The surface this antibody Fv covers is a patch of helices and adjoining loops on a LuxR C-terminal-related transcriptional regulator from Collinsella, where charged and polar side chains sit among aliphatic ones. The sequence shown may be a single domain of that protein.

Target sequence: MNDQSFKNVPNDYKLSNREAEVLRLVVLGKSNQEIADELFLAVDTVKTHIHNILVKTEQQNRTTLILHFWKR

Starting design: VH: EVQLVESGGGLVQPGGSLRLSCAASGFTYSSYSIHWVRQAPGKGLEWVASINLVTGRTSYADSVKGRFTISADTSKNTAYLQMNSLRAEDTAVYYCARYDLTELVDDDDFTRVPFAYWGQGTLVTVSS VL: DIQMTQSPSSLSASVGDRVTITCRASQSIYDALAWYQQKPGKAPKLLIYSASRLQSGVPSRFSGSRSGTDFTLTISSLQPEDFATYYCQQDYNNIITFGQGTKVEIK

Backbone model:
């Protein structure tokens, strides 16, 4: 997947900039701790972002989130 | 405790309309959707419609598209099903059910928990 | 739409029997499957979600499993209170589909 495929995702799902960044790293297969380390966030903050992403994008879980957005 | 209470069922002629209500109480967490599931007498469960209470997005079964409209008033924790152009095959007990959009499992994963909470059902009879 | 084919449509069994009910999805739904129990005159009760996760308060004799698009509900030792109709339900694509149900009767 390339960064071009994520240009319109924040607008399509009303994701915050931080949520979009977290989503990109989830799709790249990063763990919550890896995302927290990369973005300088607490792990619980990353979990909150993932919660909001799943609700906004209407995805079941981490696996379906990856599968849905990998093809974009 | 989470409770769901349906109301608005009754007898109506073909072509008529009814509005069902689903009042939720006992929980203020807003990351869920409300669904309507119906069951014709002696038959199985059929999903009808949903509304995501966070995003406002709706979905409908093909059998009711264009005739039924789901809506919500989040200030009252209530969802509505407006049923128009009713047909005999719409005769059923209508349940509202709560669908939890995220549940933390295994410490750091989220999953959906479908229909853990249901109302008692309200009967809609469409008959001339 | 994704179709769920549930089998058998009914069965009779004795207390203590191992009972198996299956659902087949018309396409891959991963683990997006739930099982419900419904007794006459009552709303359905969630037993299993995410294919194999036991809902809180449900006895451990109930279990769920998946092999590809085939899903199984197992009651390891049937009890008199397990007389009911059982439904599978998929929710992979935000469109909900139920199986047609399996009526379990106690001999």
């Amino acid at each position: 997947m390339n960064d071009q495929s994520f240009k319109n995702v924040p607008n399509d799902y009303k994701l915050s900039n931080r949520e979009a960044e977290v989503l990109r790293l989830v799709v790249l297969g990063k763990s919550n701790q890896e995302i927290a380390d990369e973005l300088f966030l607490a792990v619980d903050t990353v979990k909150t972002h993932i919660h909001n992403i799943l609700v906004k994008t209407e995805q079941q879980n981490r696996t379906t989130l990856i599968l849905h957005f990998w093809k974009r | 405790e989470v409770q769901l209470v349906e109301s608005g069922g009754g007898l109506v002629q073909p072509g008529g309309s009814l509005r069902l209500s689903c009042a939720a109480s006992g929980f203020t967490y807003s990351s869920y959707s409300i669904h309507w599931v119906r069951q014709a007498p002696g038959k199985g469960l059929e999903w009808v419609a949903s509304i995501n209470l966070v995003t406002g997005r709706t979905s409908y079964a093909d059998s009711v598209k264009g005739r039924f409209t789901i809506s919500a008033d989040t200030s009252k924790n209530t969802a509505y099903l407006q049923m128009n152009s009713l047909r005999a095959e719409d005769t059923a007990v209508y349940y509202c059910a709560r669908y939890d959009l995220t549940e933390l499992v295994d410490d750091d994963d989220f999953t959906r928990v479908p229909f853990a909470y249901w109302g008692q059902g309200t009967l809609v009879t469409v008959s001339s | 739409d994704i179709q769920m084919t549930q089998s058998p449509s009914s069965l009779s069994a004795s207390v203590g029997d191992r009972v198996t009910i299956t659902c087949r999805a018309s396409q891959s739904i991963y683990d997006a499957l739930a099982w419900y129990q419904q007794k006459p005159g009552k709303a359905p009760k969630l037993l299993i979600y995410s294919a194999s996760r036991l809902q809180s308060g449900v006895p451990s004799r109930f279990s769920g499993s998946r092999s590809g698009t085939d899903f199984t509900l197992t009651i390891s030792s049937l009890q008199p209170e397990d007389f009911a109709t059982y439904y599978c339900q998929q929710d992979y694509n935000n469109i909900i589909t139920f199986g047609q149900g399996t009526k379990v009767e106690i001999k």

All structures and changes in binding described here are predictions, and none comes from measurement. Numbering runs sequentially along each chain. Binder residues are marked VH or VL, and unmarked residues belong to the target. Each candidate is made from the working design, the best so far, and compared with it. At the outset that is the starting Fv, which has no reliable placement on the target.

The first candidate changes VH threonine 55 to tryptophan, VH tyrosine 99 to proline, VH leucine 101 to phenylalanine and VL asparagine 94 to lysine. Computed binding goes down. These swaps span CDR-H2, CDR-H3 and CDR-L3, but neither version docks convincingly, so no contact explains the drop.

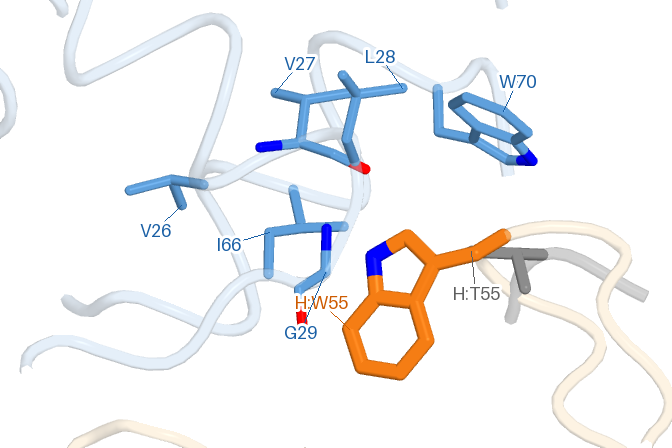
VH threonine 55 to tryptophan near target Val27, Leu28 and Trp70, with the old binder laid onto the new pose; in close-ups the old side chain is gray, the new one orange and the target blue. Throughout, dashed lines are the polar contacts of just the one model drawn; some don't hold up in repeat predictions, and the text doesn't count them.

With VH aspartate 107 to proline in CDR-H3 and VL alanine 32 to tyrosine in CDR-L1, the modelled interaction gets weaker. Proline restricts a loop's backbone and tyrosine needs far more room than alanine, but the placement is too uncertain to blame either.

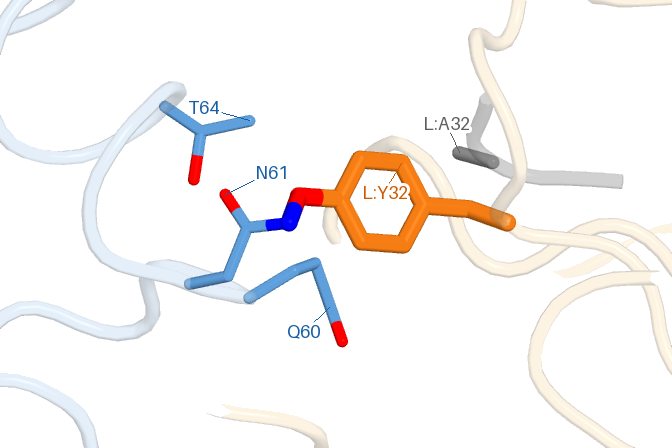
VL alanine 32 to tyrosine, with target Gln60, Asn61 and Thr64.

Changing VH isoleucine 34 to methionine in CDR-H1 and VH arginine 112 to lysine in CDR-H3 leaves computed binding about level. Both swaps are conservative, one staying hydrophobic and the other positive, and the Fv remains unsettled on the target.

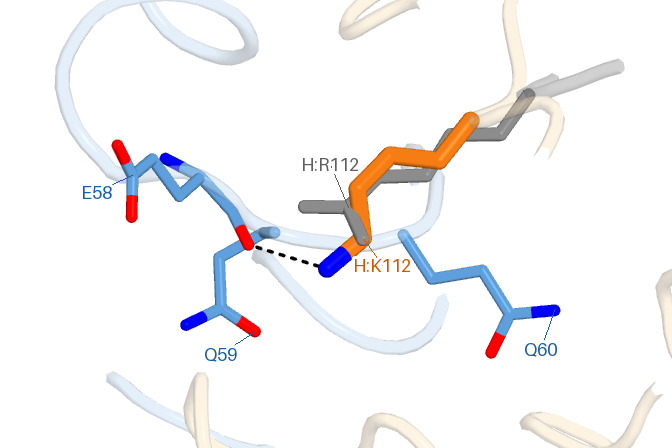
VH arginine 112 to lysine, with target Glu58, Gln59 and Gln60.

Another candidate combines VH threonine 55 to valine, VH arginine 57 to histidine, VH threonine 102 to arginine and VL tyrosine 30 to asparagine. Computed binding falls. Polarity and charge change across CDR-H2, CDR-H3 and CDR-L1, with no trustworthy contacts to show why it matters.

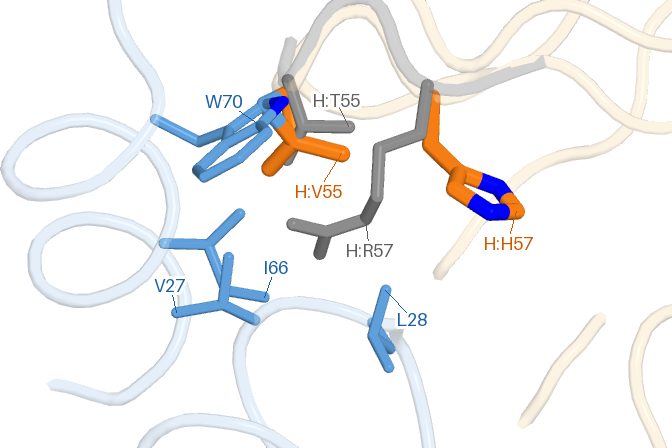
VH threonine 55 to valine and VH arginine 57 to histidine near target Val27, Leu28, Ile66 and Trp70, with the old binder laid onto the new pose.

Within CDR-H3, VH leucine 101 to phenylalanine and VH phenylalanine 110 to tyrosine make no real difference to the modelled interaction. Both positions now carry aromatic rings, yet no dependable binding mode appears.

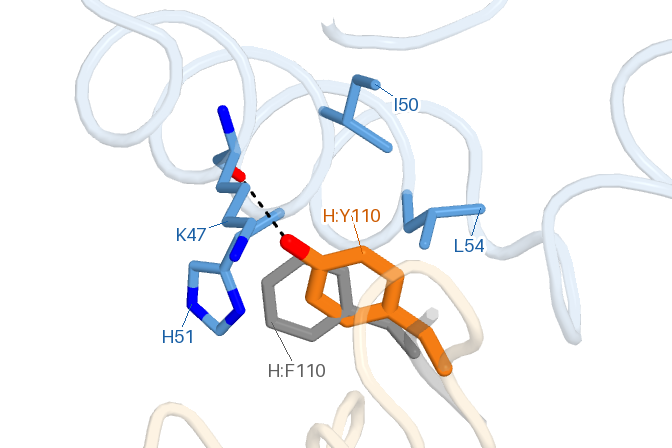
VH phenylalanine 110 to tyrosine, with target Lys47, Ile50, His51 and Leu54.

When VH arginine 57 to glycine, VH aspartate 108 to glycine, VH threonine 111 to phenylalanine and VL aspartate 91 to glutamate come together, computed binding goes down. The glycines remove charges and may loosen CDR-H2 and CDR-H3, though without a credible complex that is conjecture.

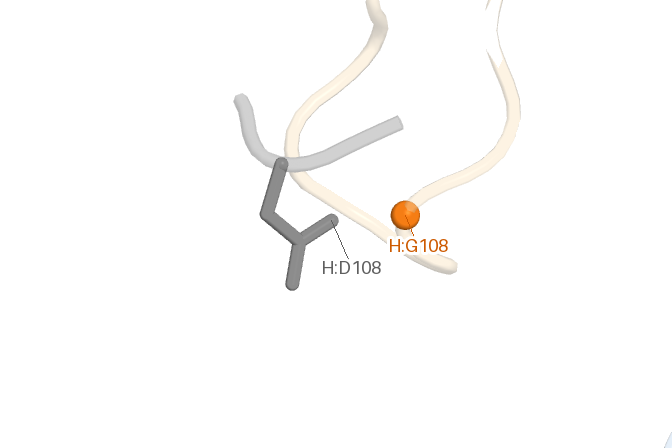
VH aspartate 108 to glycine, with the old binder laid onto the new pose and no target residue near enough to draw.

VH arginine 57 to threonine and VH arginine 112 to leucine leave the modelled interaction essentially unchanged. Removing these positive charges from CDR-H2 and CDR-H3 does not resolve where the Fv sits, and the starting Fv is still the working design.

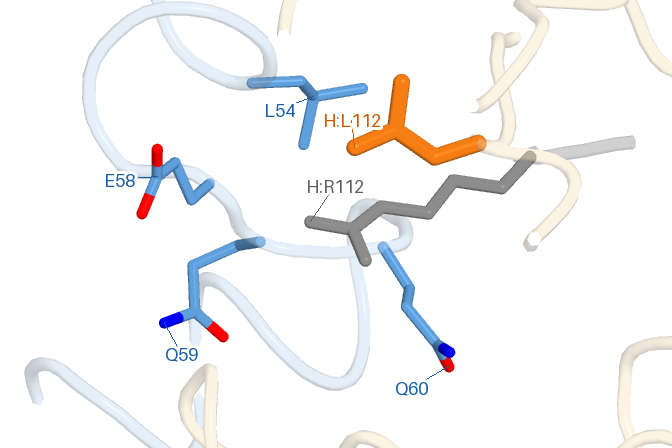
VH arginine 112 to leucine, with target Leu54, Glu58, Gln59 and Gln60.

The next candidate takes VH serine 31 to lysine, VH leucine 101 to tyrosine, VH phenylalanine 110 to tryptophan and VH threonine 111 to valine. Computed binding goes up sharply, and all four swaps enter the working design. The Fv now has a well-defined position. In CDR-H3, VH Tyr101 lies against His51, Leu54 and Val55 and hydrogen-bonds to the backbone of Leu54 and Gln59. VH Trp110 rests on Ile50, His51 and Leu54 and hydrogen-bonds to the backbone of Lys47. VH Lys31, in CDR-H1, only grazes Val55, as VH Val111 does Gln60 and Asn61.

Tyrosine and tryptophan each pair a broad ring with a hydrogen-bond donor, which plausibly suits a hydrophobic helix face bordered by accessible carbonyls. The earlier VH Phe101 and VH Tyr110 pairing gave no such gain, so the particular rings may matter, but no single swap can take the credit.

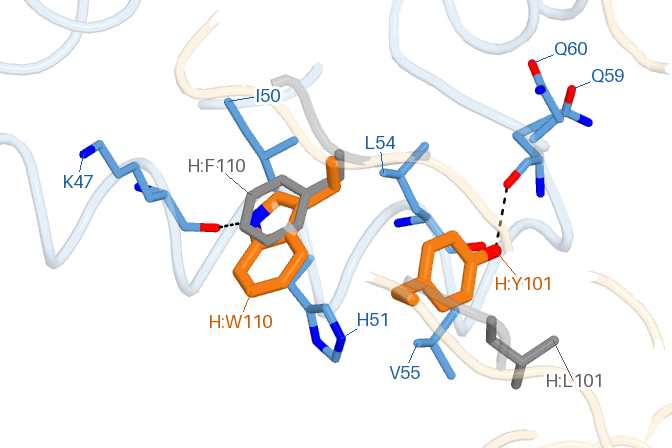
VH phenylalanine 110 to tryptophan and VH leucine 101 to tyrosine, with target Lys47, Ile50, His51, Leu54, Val55, Gln59 and Gln60.

VH asparagine 52 to serine, paired with VL tyrosine 92 to histidine, weakens the modelled interaction. In CDR-H2, VH Asn52 hydrogen-bonds to Glu58 and the backbone of Val55, whereas serine only brushes Glu58. In CDR-L3, histidine keeps little of the tyrosine's packing against Thr64. Both replacements are smaller and probably fall short of their partners.

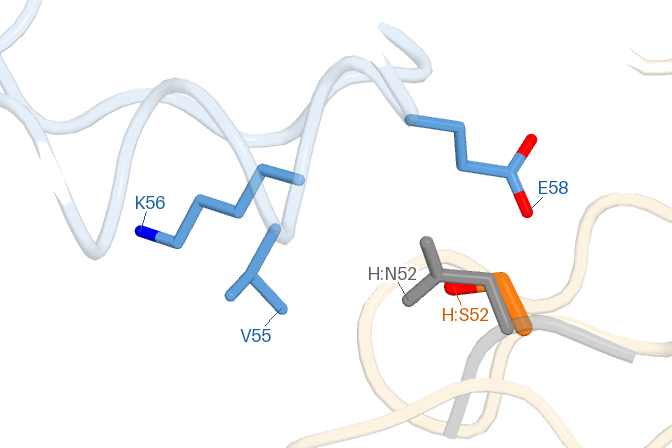
VH asparagine 52 to serine, with target Val55, Lys56 and Glu58.

After VH tyrosine 101 to leucine and VH aspartate 108 to tyrosine, computed binding drops steeply. The Fv loses its defined position altogether. Leucine lacks the ring and hydroxyl that VH Tyr101 sets against the target, and tyrosine cannot replace the salt bridge from VH Asp108 to Lys47. The result fits an anchoring role for VH Tyr101, though the other swap may contribute.

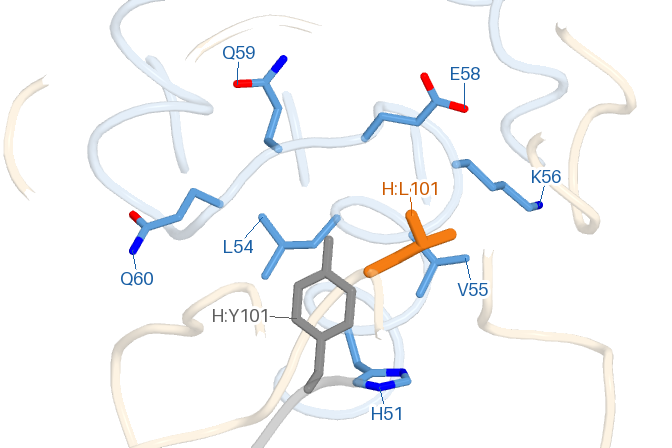
VH tyrosine 101 to leucine, with target His51, Leu54, Val55, Glu58 and Gln59, the variant laid onto the earlier design's pose.

A further candidate carries VH aspartate 109 to threonine, VH arginine 112 to methionine, VL tyrosine 30 to proline and VL tyrosine 92 to serine. The modelled interaction gets much weaker. VH Thr109 loses the aspartate's salt bridge to Arg62. VH Met112 keeps the packing and main-chain hydrogen bond with Gln60, but not the arginine's bond to the backbone of Glu58. The VL swaps give up ring packing on Leu67 and Thr64, and VH Asn52 and VL Asn94 lose contacts with Glu58. A new backbone bond between VL Asp91 and Gln60 apparently cannot offset such widespread losses.

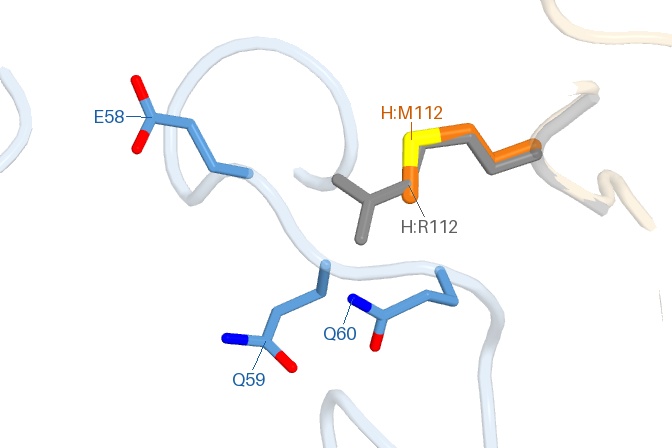
VH arginine 112 to methionine, with target Glu58, Gln59 and Gln60.

Computed binding goes down with VH serine 33 to arginine and VH arginine 57 to histidine. VH Arg33, in CDR-H1, turns a marginal contact with Glu58 into packing and a salt bridge. VH His57, however, gives up the arginine's packing on Tyr13 and hydrogen bond to the backbone of Asp12, and only skims Glu58. Those losses may outweigh the gain, or the long new side chain may crowd a glutamate that already has partners.

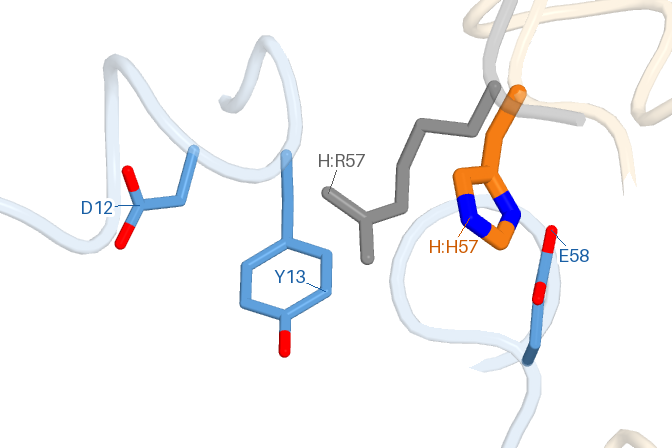
VH arginine 57 to histidine, with target Asp12, Tyr13 and Glu58.

Combining VH threonine 55 to serine, VH tryptophan 110 to serine, VL aspartate 91 to phenylalanine and VL tyrosine 92 to phenylalanine weakens the modelled interaction greatly. VH Ser110 makes only glancing contacts where the indole covered Ile50, His51 and Leu54 and bonded to the Lys47 backbone. VH Ser55 loses the threonine's hold on Lys14 and Lys56, and VL Phe92 leaves Thr64. The Fv shifts, and VH Tyr101 loses its packing on His51 and its bond to Leu54. VL Phe91 gains packing on Gln60, and VH Lys31 on Val55, but these seem poor substitutes for a large ring on the helix.

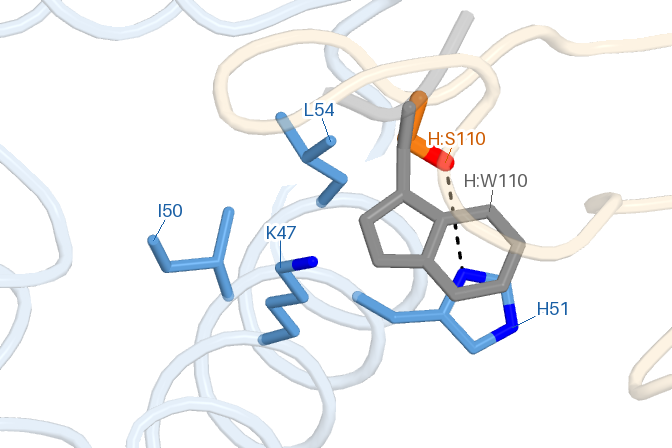
VH tryptophan 110 to serine, with target Lys47, Ile50, His51 and Leu54.

With VH aspartate 108 to serine and VH arginine 112 to phenylalanine, computed binding falls a long way. VH Ser108 makes a backbone hydrogen bond to Asn32 in place of the salt bridge with Lys47. VH Phe112, like methionine before it, holds Gln60 but cannot donate a side-chain hydrogen bond to the Glu58 backbone. VH Asn52 also loses packing on Glu58, and VL Ala32 on Gln60, although VL Asp91 gains a bond there. The pattern suggests that arginine helps seat this target loop, but neither swap is tested alone.

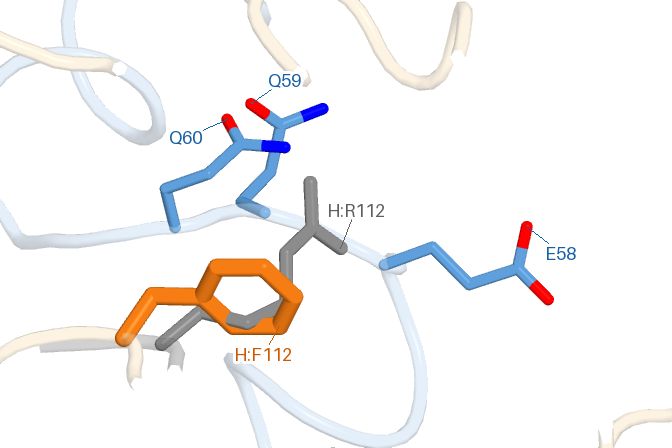
VH arginine 112 to phenylalanine, with target Glu58, Gln59 and Gln60.

The modelled interaction gets far weaker with VH aspartate 109 to tyrosine and VL tyrosine 30 to phenylalanine. VH Tyr109 lies on Asn61 and abandons the salt bridge to Arg62, while VL Phe30 scarcely reaches Leu67. VH Tyr101 is disturbed too, gaining a backbone bond to His51 but losing its packing on Leu54 and its bonds to Leu54 and Gln59. A bulky neutral residue here may both forfeit the charge pairing and displace the rest of CDR-H3.

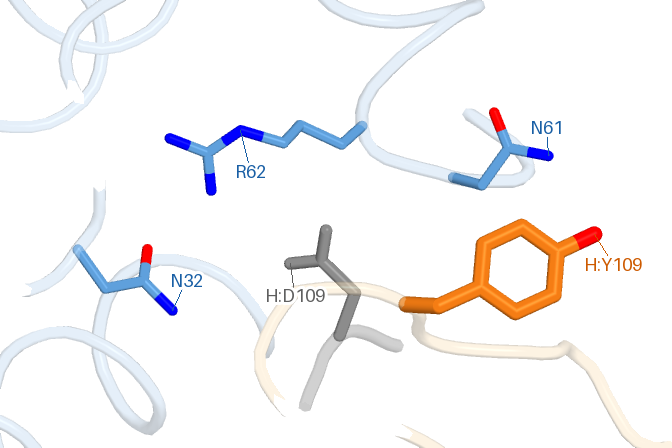
VH aspartate 109 to tyrosine, with target Asn32, Asn61 and Arg62.

VH tyrosine 101 to valine and VH valine 111 to isoleucine send computed binding down heavily. VH Val101 retains only the packing on His51, and VH Ile111 stays at the margin of the interface. VH Trp110 slips off Leu54, VL Tyr92 leaves Thr64 and VL Asn94 loses its bond to Glu58, while VH Arg112 gains packing on Glu58 and Gln59. As with leucine, an aliphatic residue at VH 101 seems unable to span the helix face and bond to the backbone beyond it.

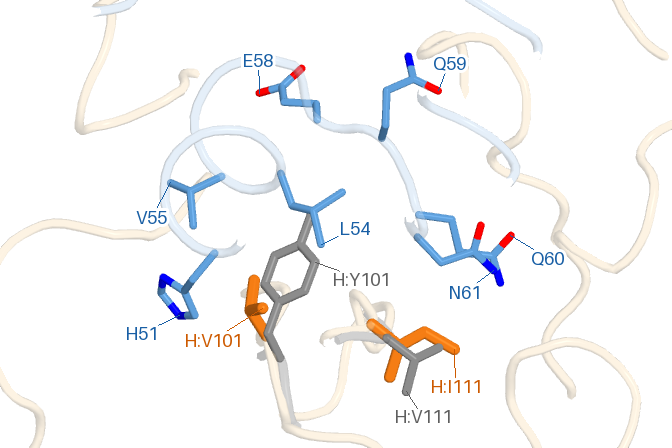
VH tyrosine 101 to valine and VH valine 111 to isoleucine, with target His51, Leu54, Val55, Gln59, Gln60 and Asn61.

With VH tyrosine 99 to asparagine and VH glutamate 103 to phenylalanine, both in CDR-H3, the modelled interaction gets stronger. This candidate becomes the working design. VH Tyr99 only grazed Val55, and asparagine makes no lasting contact. VH Phe103 trades the glutamate's salt bridge with Lys47 for packing against that residue, whose long hydrocarbon stem can suit a ring. VH Asp108 keeps its own salt bridge to Lys47, though not its packing, and now packs on and hydrogen-bonds to Asn32. VH Asp109 gains a bond to the Arg62 backbone, while VH Arg57 loses its bond to Asp12. The gain may come from CDR-H3 settling more closely, and it belongs to the two swaps jointly.

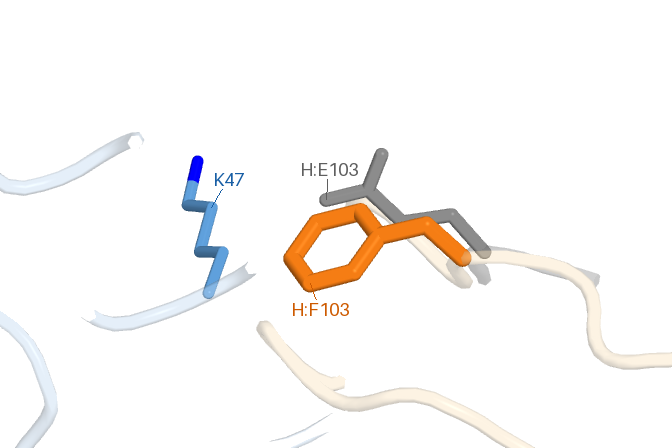
VH glutamate 103 to phenylalanine, with target Lys47.

Computed binding holds roughly steady after VH aspartate 108 to arginine and VL aspartate 31 to alanine, so neither swap is kept. VH Arg108 retains just a backbone hydrogen bond to Asn32, losing the other contacts there and the salt bridge to Lys47. VH Asp109 loses its bond to the Arg62 backbone, and VL 31 remains at the fringe of Gln60. The contacts do not explain why this costs so little, but they caution against treating the Lys47 salt bridge as essential.

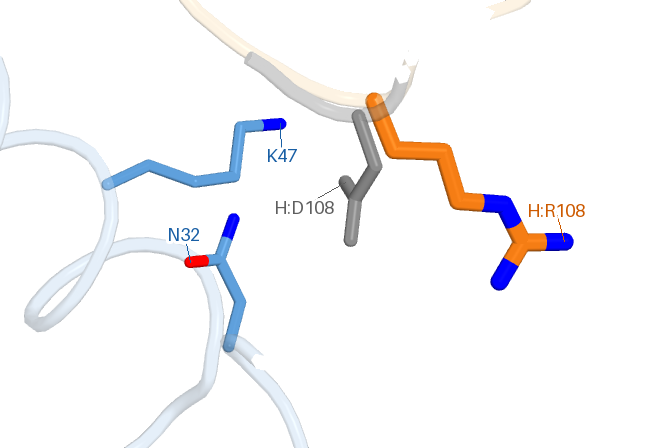
VH aspartate 108 to arginine, with target Asn32 and Lys47.

The best design overall carries VH Lys31, VH Asn99, VH Tyr101, VH Phe103, VH Trp110 and VH Val111. Its computed binding is far above that of the start, and its interface is predicted with confidence.

Final design: VH: EVQLVESGGGLVQPGGSLRLSCAASGFTYSKYSIHWVRQAPGKGLEWVASINLVTGRTSYADSVKGRFTISADTSKNTAYLQMNSLRAEDTAVYYCARNDYTFLVDDDDWVRVPFAYWGQGTLVTVSS VL: DIQMTQSPSSLSASVGDRVTITCRASQSIYDALAWYQQKPGKAPKLLIYSASRLQSGVPSRFSGSRSGTDFTLTISSLQPEDFATYYCQQDYNNIITFGQGTKVEIK

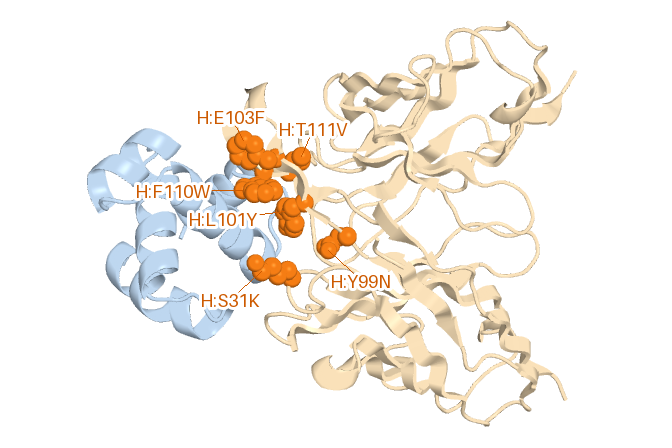
The whole final complex, with the target pale blue, the binder pale orange and the side chains that differ from the start as orange spheres.

The predictions favor a binder that covers the helix face at Ile50, His51, Leu54 and Val55 with large aromatic side chains able to hydrogen-bond to the backbone, here tyrosine at VH 101 and tryptophan at VH 110. VH Phe103 extends that cover to Lys47. The adjoining target loop appears to want polar partners, with VH Asn52 and VL Asn94 at Glu58, and VH Arg112 bonding to the backbone of Glu58 and Gln60. Aspartate at VH 109 suits Arg62, while the aspartate at VH 108 looks more negotiable. Around the rim, VL Tyr30 and VL Tyr92 pack on Leu67 and Thr64, and VH Val54 and VH Thr55 meet Lys56.

The predictions disfavor small or aliphatic residues in place of the central aromatics, nonpolar ones at VH 112, loss of the acid at VH 109, and trimming VH Asn52 or the VL tyrosines. Each of these was tried alongside other swaps, so the warnings are inferences. Salt bridges alone are a poor guide on this surface, since computed binding falls in a candidate that adds one at Glu58 and rises in a candidate that gives one up at Lys47.